# Designing a nanobody against RsfS

The target is ribosomal silencing factor RsfS from Bacteroidota: MVLKKAEQQERLLQVVVLAMQAKKARKVTLLDLRNVEKAVCDYFVICHADSAPHIRSIAEEVEERVGTAVGEWPMRISGKENALWIVIDYFTVVVHVFSTAMREFYDLDSLWADAKRTEFPDED

The starting nanobody is: QVQLQESGGGLVQPGGSLRLSCAASGFTFSNYDMYWVRQAPGEGREWVSVISANKNKTYYADSVKGRFTIARDNVKNTLYLLMDSLKSDDTAVYYCAAKHPYRIFFEEDLHWGQGTQVTVSS

The predicted pose of the binder on its target:
Amino acid sequence: MVLKKAEQQERLLQVVVLAMQAKKARKVTLLDLRNVEKAVCDYFVICHADSAPHIRSIAEEVEERVGTAVGEWPMRISGKENALWIVIDYFTVVVHVFSTAMREFYDLDSLWADAKRTEFPDED
Amino acid sequence: QVQLQESGGGLVQPGGSLRLSCAASGFTFSNYDMYWVRQAPGEGREWVSVISANKNKTYYADSVKGRFTIARDNVKNTLYLLMDSLKSDDTAVYYCAAKHPYRIFFEEDLHWGQGTQVTVSS
């Protein structure tokens, strides 16, 4: 019972990455924040795309796969209308789908440089 | 208490210029990313511009690039939006907003001003 929460979080991370890859998200990156001062959650999963429709489709795929495969729904979602930076809050895991420009501006990789970082290959 | 107060709005003819100001108090202004956001009647919010806490980075919506300039004065704790070549499409209420860089971006978690009306009419 105690270990099921950790297993569910790992499954959530895997499903998010797979959803991003399925929709051809660019530079899919996992930041492990668990030992980082000022962290507000356990993980960020970050990616980007170049158009608003593409950014929205990635976010929608994440929501759908997480709902069906993991049985979790977001606490909050922000940014769908403008699709410059969509944030999907799963409490301990926060998903970020950026436009390329917004990813460069906010540069979460550098802001959270003390996080353990895992990069996933782009799909062609 | 965090406070943001916009000023400098008004009525202006197409092609004209305005400078908006946002006076900030109740927080360490230099540590916050600062935003201009506008909302026209019957429209959603448009995120017009942001300037980073350290002034190294700015972003502009495509609709205002080349016409608007965001600036900040960390001594006076004031955010500015210099608007040139104004068009009727720029008519909106303009809000300033503040976010600490380490906070996750959710609109309800930002500190918001009260807004200032800009009307571009011939």

Every structure and outcome here is a computational prediction, and none comes from an experiment.

1. What happens when the binder receives K57Y and F106L (numbered sequentially along the chain)? Its Lys57 lies against target Phe105 and hydrogen-bonds to the target backbone at Glu104 and Phe105, while its Phe106 covers target Arg76, Ser78, Val87 and Asp89. The modelled interface deteriorates, so the starting design remains the current lead. No reliable binding pose emerges, and the effects of the two changes cannot be separated.

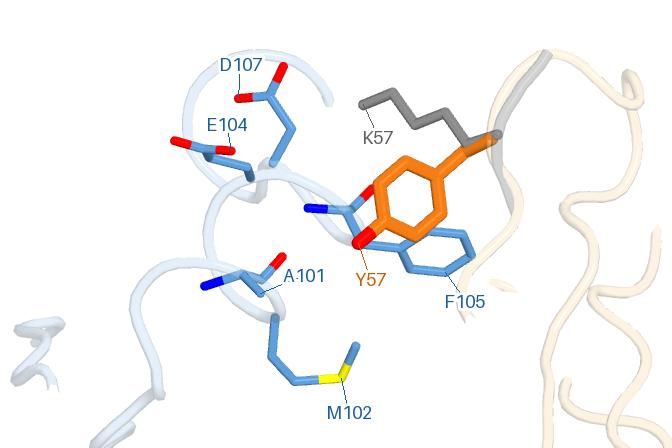
K57Y is overlaid on the earlier pose near target Glu104 and Phe105, with the old side chain gray, the new one orange and target residues blue. Only one of the repeated predictions is pictured each time, with dashes for its possible hydrogen bonds; the description keeps to bonds found in a majority of the models.

2. How do V50F and I104V fare? Binder Val50, in CDR2, touches target Phe105, and binder Ile104, in CDR3, meets a hydrophobic patch of target Val40, Phe44 and Val94. The result is a large predicted loss, with no dependable placement of the binder. The added ring may crowd its neighbours, or the shorter valine may leave the patch underfilled.

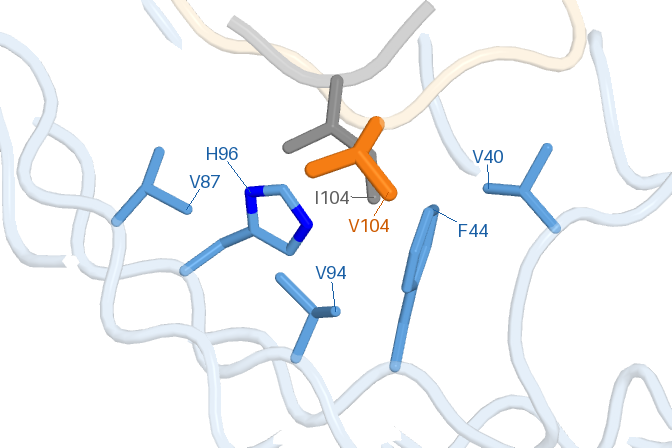
I104V is shown with target Val40, Phe44 and Val94.

3. What follows from Y59A with D109R? Binder Tyr59 rests on target Leu84 and Met102, and binder Asp109 forms a salt bridge with target Arg76. Computed binding goes down sharply, and the pose becomes uncertain. Alanine offers little packing surface and arginine would put like charges together, so either could be responsible.

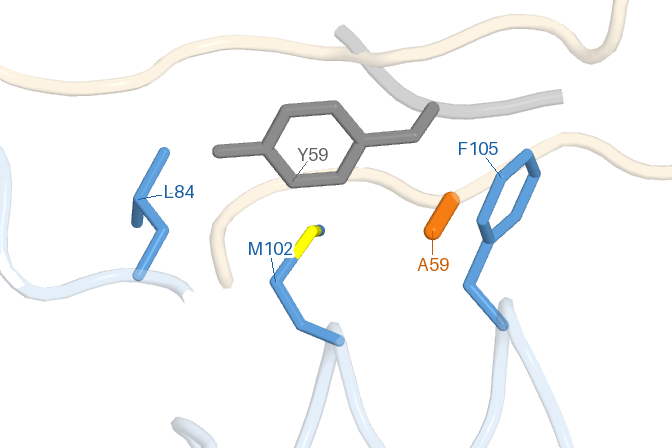
Y59A appears beside target Leu84, Met102 and Phe105.

4. What do Y102M and F105W do to CDR3? Binder Tyr102 sits against target Lys38, Leu111 and Trp112, and the binder's own Phe105 touches target Trp85. The pair underperforms badly in silico and yields no trustworthy complex. Losing one aromatic ring or enlarging the other may spoil the loop's fit.

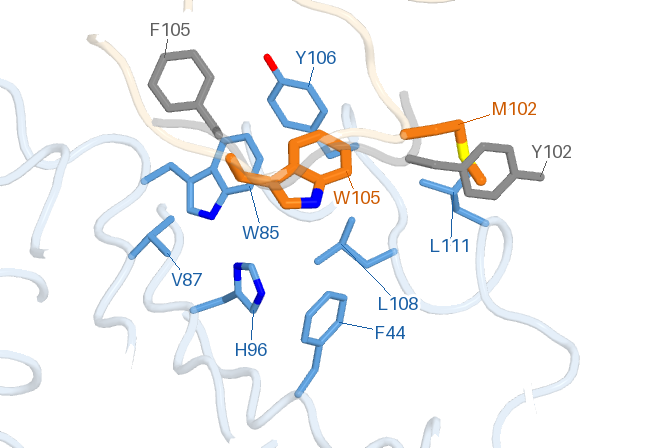
Y102M and F105W are drawn with target residues including Trp85, Val87 and Leu111.

5. What about N31D and R103E, at binder positions in CDR1 and CDR3 that make no lasting contact with the target? The modelled interface improves, and both changes enter the current lead. Neither new residue makes a steady contact either, so contacts do not explain the gain. The binder becomes more negative, which might alter long-range electrostatics or loop shape.

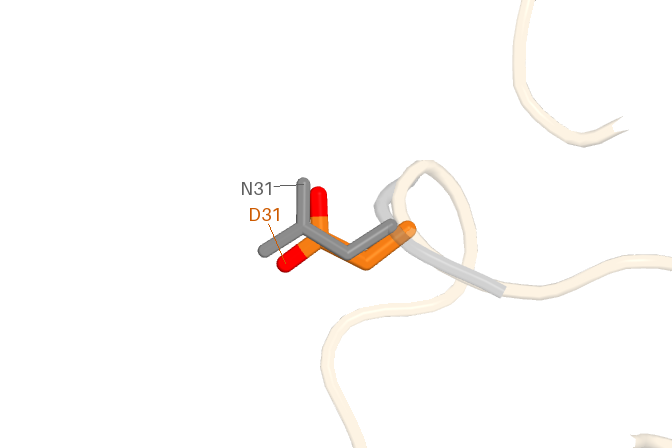
N31D is shown with no target residue close enough to draw.

6. How does the current lead respond to K57Q and Y102G? Its Lys57 touches target Phe105 and bonds to that residue's backbone, and its Tyr102 still meets target Lys38, Leu111 and Trp112. The combination is predicted to be strongly deleterious, leaving no credible pose. Glycine removes the ring and may loosen CDR3, though the shorter, uncharged glutamine could contribute too.

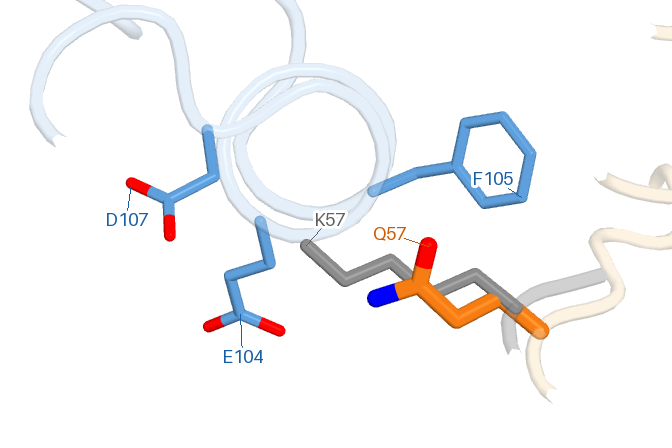
K57Q is seen near target Glu104, Phe105 and Asp107.

7. Where do S52W and E108D take the design? Binder Ser52 touches target Phe105, while binder Glu108 has no stable contact in the current lead. Computed binding falls steeply, and the binder cannot be placed with confidence. Tryptophan may be too bulky for the serine's space, but this round does not isolate it.

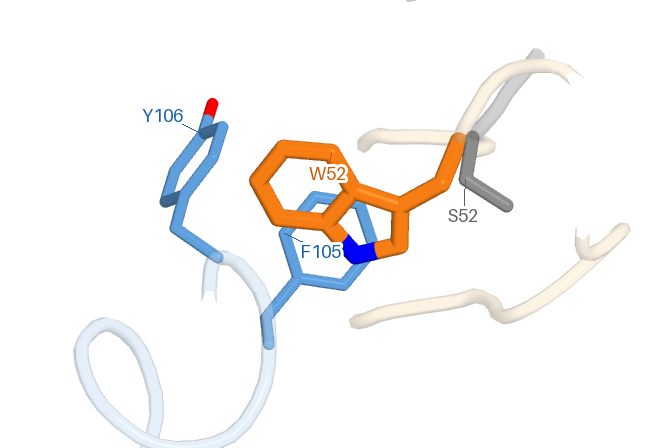
S52W is overlaid on the earlier pose beside target Phe105 and Tyr106.

8. What does Y102D do alone, replacing the binder ring that lies on target Lys38, Leu111 and Trp112? It brings a predicted loss. The aspartate only grazes Leu111 and forms no salt bridge with Lys38. This patch seems to reward broad nonpolar packing more than a nearby opposite charge.

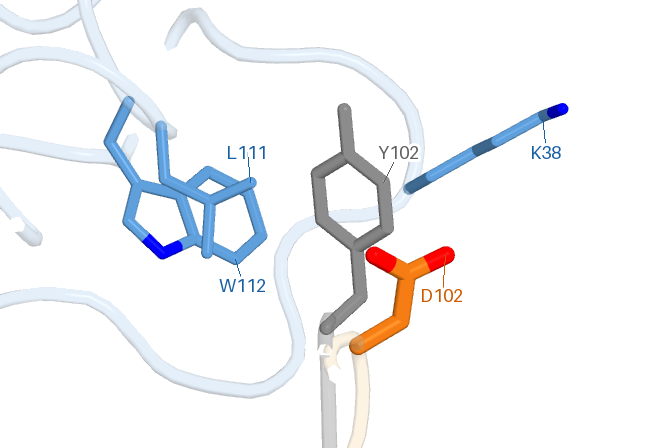
Y102D is pictured with target Lys38, Leu111 and Trp112.

9. What if K57M and D109Q remove two binder charges? Lys57 supplies a hydrogen bond to the backbone of target Phe105, and Asp109 pairs with target Arg76. The variant underperforms in silico, and its pose is unresolved. A methionine side chain cannot donate that bond and glutamine cannot form a salt bridge, so both are plausible causes.

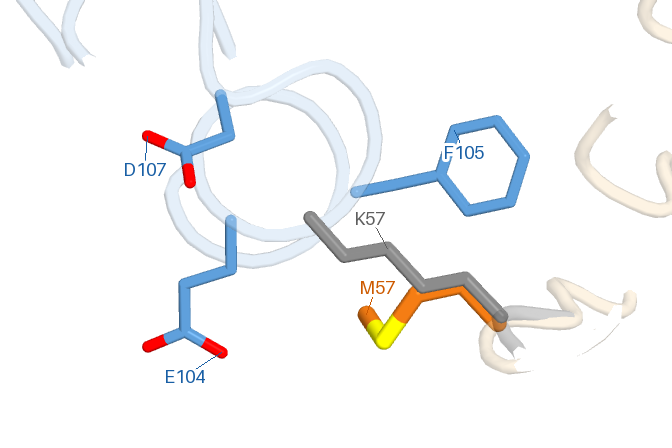
K57M appears with target Glu104, Phe105 and Asp107.

10. How do D33F and I104L compare with the current lead? Binder Asp33, in CDR1, just brushes target Tyr106, and binder Ile104 contacts target Val40, Phe44 and Val94. There is a large predicted gain, and both changes are carried forward. Phe33 packs against target Phe105 and Tyr106, while Leu104 keeps the isoleucine's partners. Elsewhere, binder Pro101 reaches target Leu111, binder Phe106 reaches target Ile77, and the backbone of binder Phe105 bonds to target Ser78. Contacts with target Asn82 disappear, as does that of binder Ser52. An aromatic ring probably suits the two target rings better than a carboxylate does, but the credit belongs to the pair.

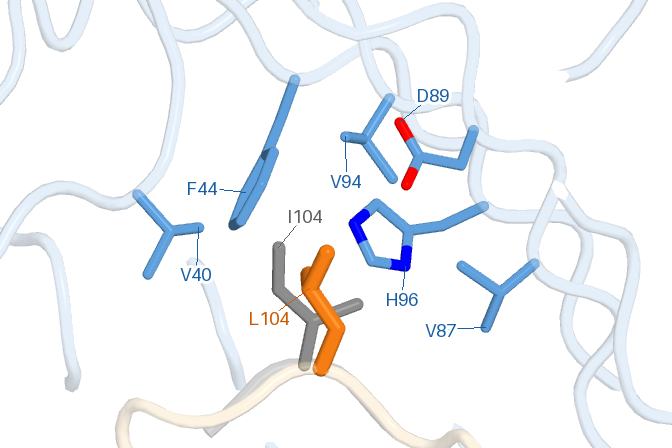
I104L is shown among target Val40, Phe44, Val87 and Val94.

11. What comes of D109E, which lengthens the binder's acidic partner for target Arg76 by one carbon? The modelled interface deteriorates markedly. The salt bridge survives, but binder Lys99 loses its contact with target Trp85. The extra length may shift the loop, although the contacts only partly explain so large a drop.

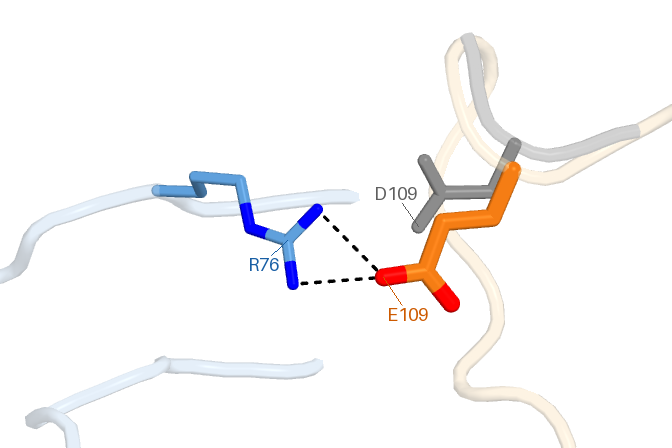
D109E is drawn beside target Arg76.

12. How does F106E play out, given that binder Phe106 spans target Arg76, Ile77, Ser78, Val87 and Asp89? Computed binding goes far down, and no convincing pose remains. Glutamate could in principle pair with Arg76, but it probably sacrifices broad packing across the target's strands and may be repelled by Asp89.

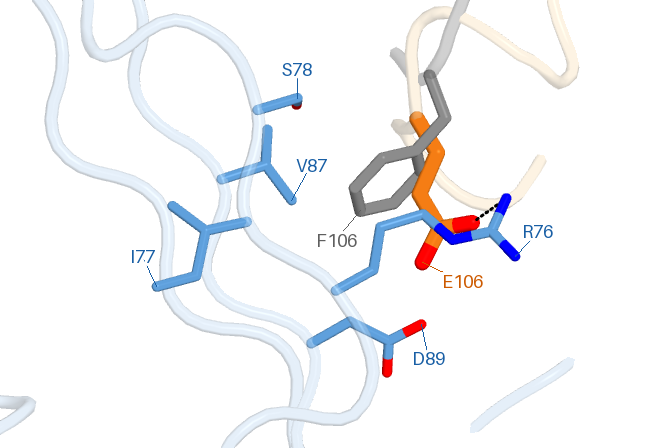
F106E is seen with target Arg76, Ile77, Ser78, Val87 and Asp89.

13. What is the effect of Y35L with Y102W? Binder Tyr35 hydrogen-bonds to target Tyr106, and binder Tyr102 contacts target Lys38, Leu111 and Trp112. A large predicted loss follows. Leu35 has no steady partner, and Trp102 keeps only Trp112. Other contacts rearrange, with binder Lys57 trading its bond to the target backbone for a salt bridge to target Asp107. Both tyrosines may fit their sites closely, but their shares of the loss are unknown.

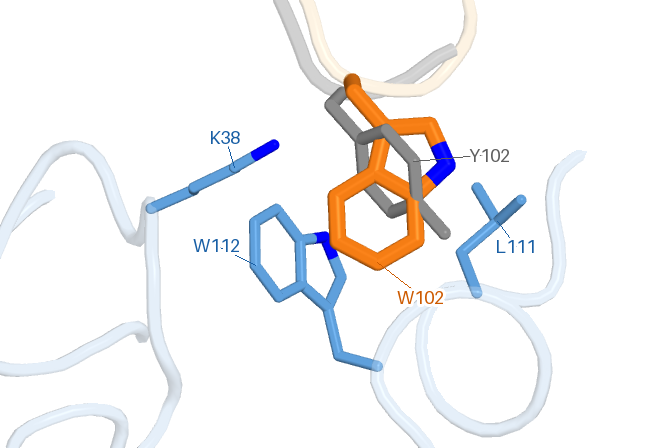
Y102W appears near target Lys38, Leu111 and Trp112.

14. What happens with F105P, where the binder's phenylalanine touches target Trp85 and its backbone bonds to target Ser78? The change is predicted to be beneficial and joins the current lead. Pro105 keeps both interactions and adds target Val87. Its compact ring may nestle against the strands while holding CDR3 in a suitable shape.

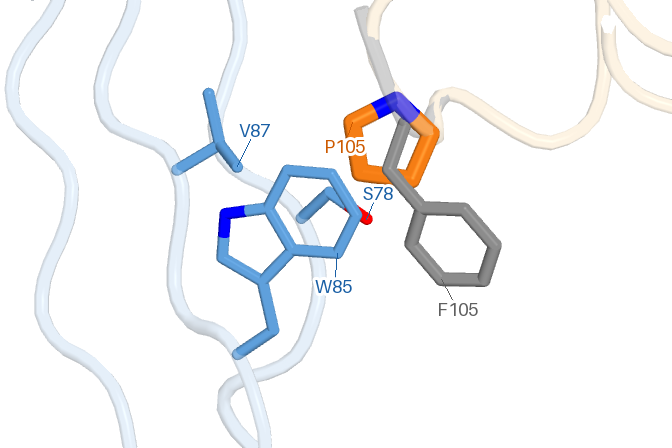
F105P is pictured with target Ser78, Trp85 and Val87.

15. And P105L, which puts leucine where the binder's proline meets target Ser78, Trp85 and Val87? It underperforms by a wide margin in silico. The Ser78 bond and Trp85 contact persist, but the Val87 contact is lost. Since phenylalanine and leucine both trail proline, shape or backbone restraint probably matters more here than hydrophobicity alone.

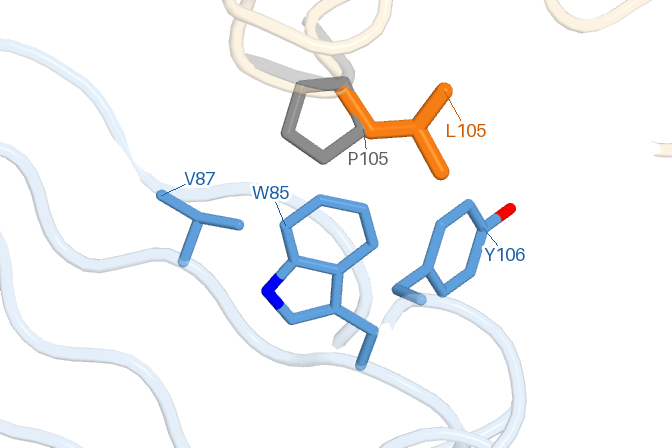
P105L is shown with target Trp85, Val87 and Tyr106.

16. What does Y59M do where binder Tyr59 rests on target Leu84 and Met102? It is predicted to be about neutral, and the current lead keeps tyrosine. Met59 touches target Ala101, Met102 and Phe105, while binder Trp47 picks up target Leu84 and Met102. Binder Ser52 regains target Phe105, and binder Lys57 loses its bond to target Glu104. These shifts seem to cancel.

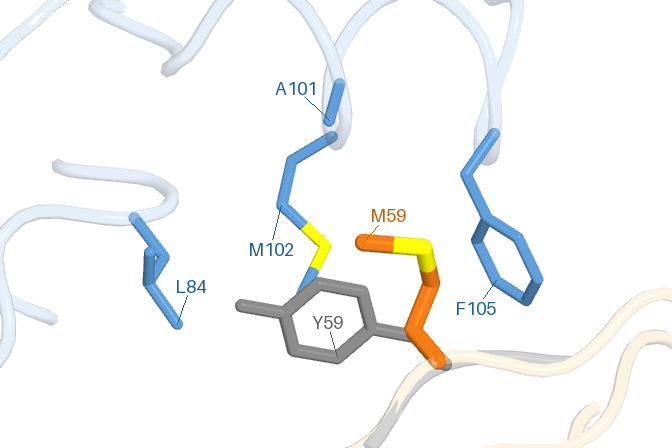
Y59M is drawn among target Leu84, Ala101, Met102 and Phe105.

17. How does F106L fare alone, replacing the binder ring that covers target Arg76, Ile77, Ser78, Val87 and Asp89? The modelled interface deteriorates severely, and phenylalanine stays. Leucine reaches only Arg76. Together with the glutamate result, this suggests that the site needs a broad, flat ring.

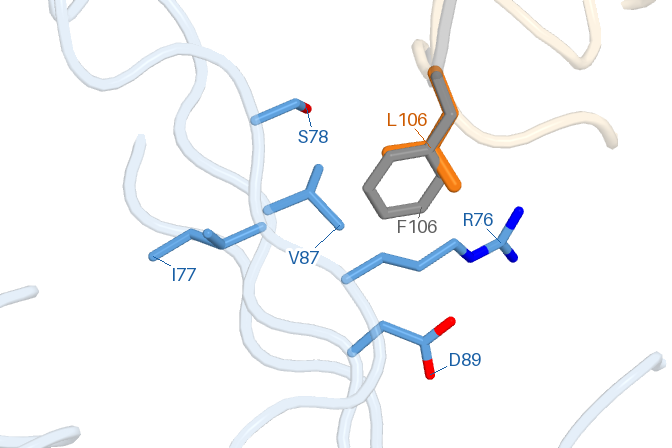
F106L appears with target Arg76, Ile77, Ser78, Val87 and Asp89.

The best design comes from round 14 and carries N31D, D33F, R103E, I104L and F105P. It far outperforms the start in silico, and its interface is predicted with confidence.

Its sequence is: QVQLQESGGGLVQPGGSLRLSCAASGFTFSDYFMYWVRQAPGEGREWVSVISANKNKTYYADSVKGRFTIARDNVKNTLYLLMDSLKSDDTAVYYCAAKHPYELPFEEDLHWGQGTQVTVSS

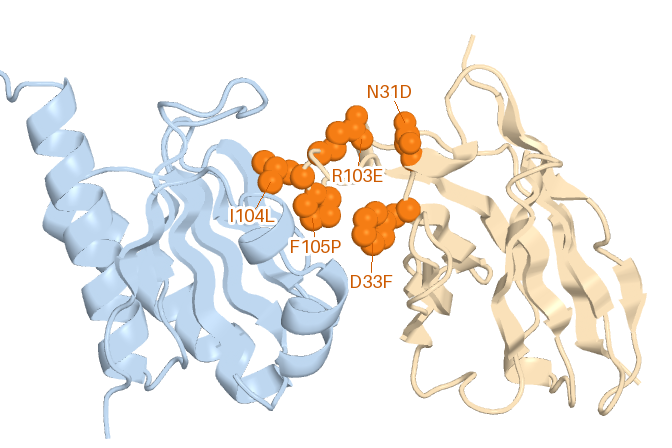
The final complex shows the target in pale blue and the binder in pale orange, with side chains that differ from the start as orange spheres.

Against RsfS, the predictions favor a CDR3 that lays closely fitting nonpolar side chains across the target's strands: binder Leu104 on target Phe44 and Val94, Pro105 on target Trp85 and Val87 with a backbone bond to Ser78, and an aromatic Phe106 across target Arg76 to Ser78, Val87 and Asp89. Alongside them, binder Tyr102 covers target Lys38, Leu111 and Trp112, while binder Glu108 and Asp109 pair with target Arg76.

At the target's helical Phe105 and Tyr106, the favored binder offers nonpolar Phe33 and Val50, with hydrogen bonds from Tyr35 and Lys57. Binder position 59 accepts tyrosine or methionine, and acidic residues at 31 and 103 help as a pair without steady contact.

The clearest predicted penalties in the binder come from leucine or glutamate at 106, leucine at 105, aspartate at 102 and glutamate at 109. Bulky rings at 50 or 52 and replacements for Tyr35 or Lys57 also look unfavorable, though that evidence comes only from paired changes.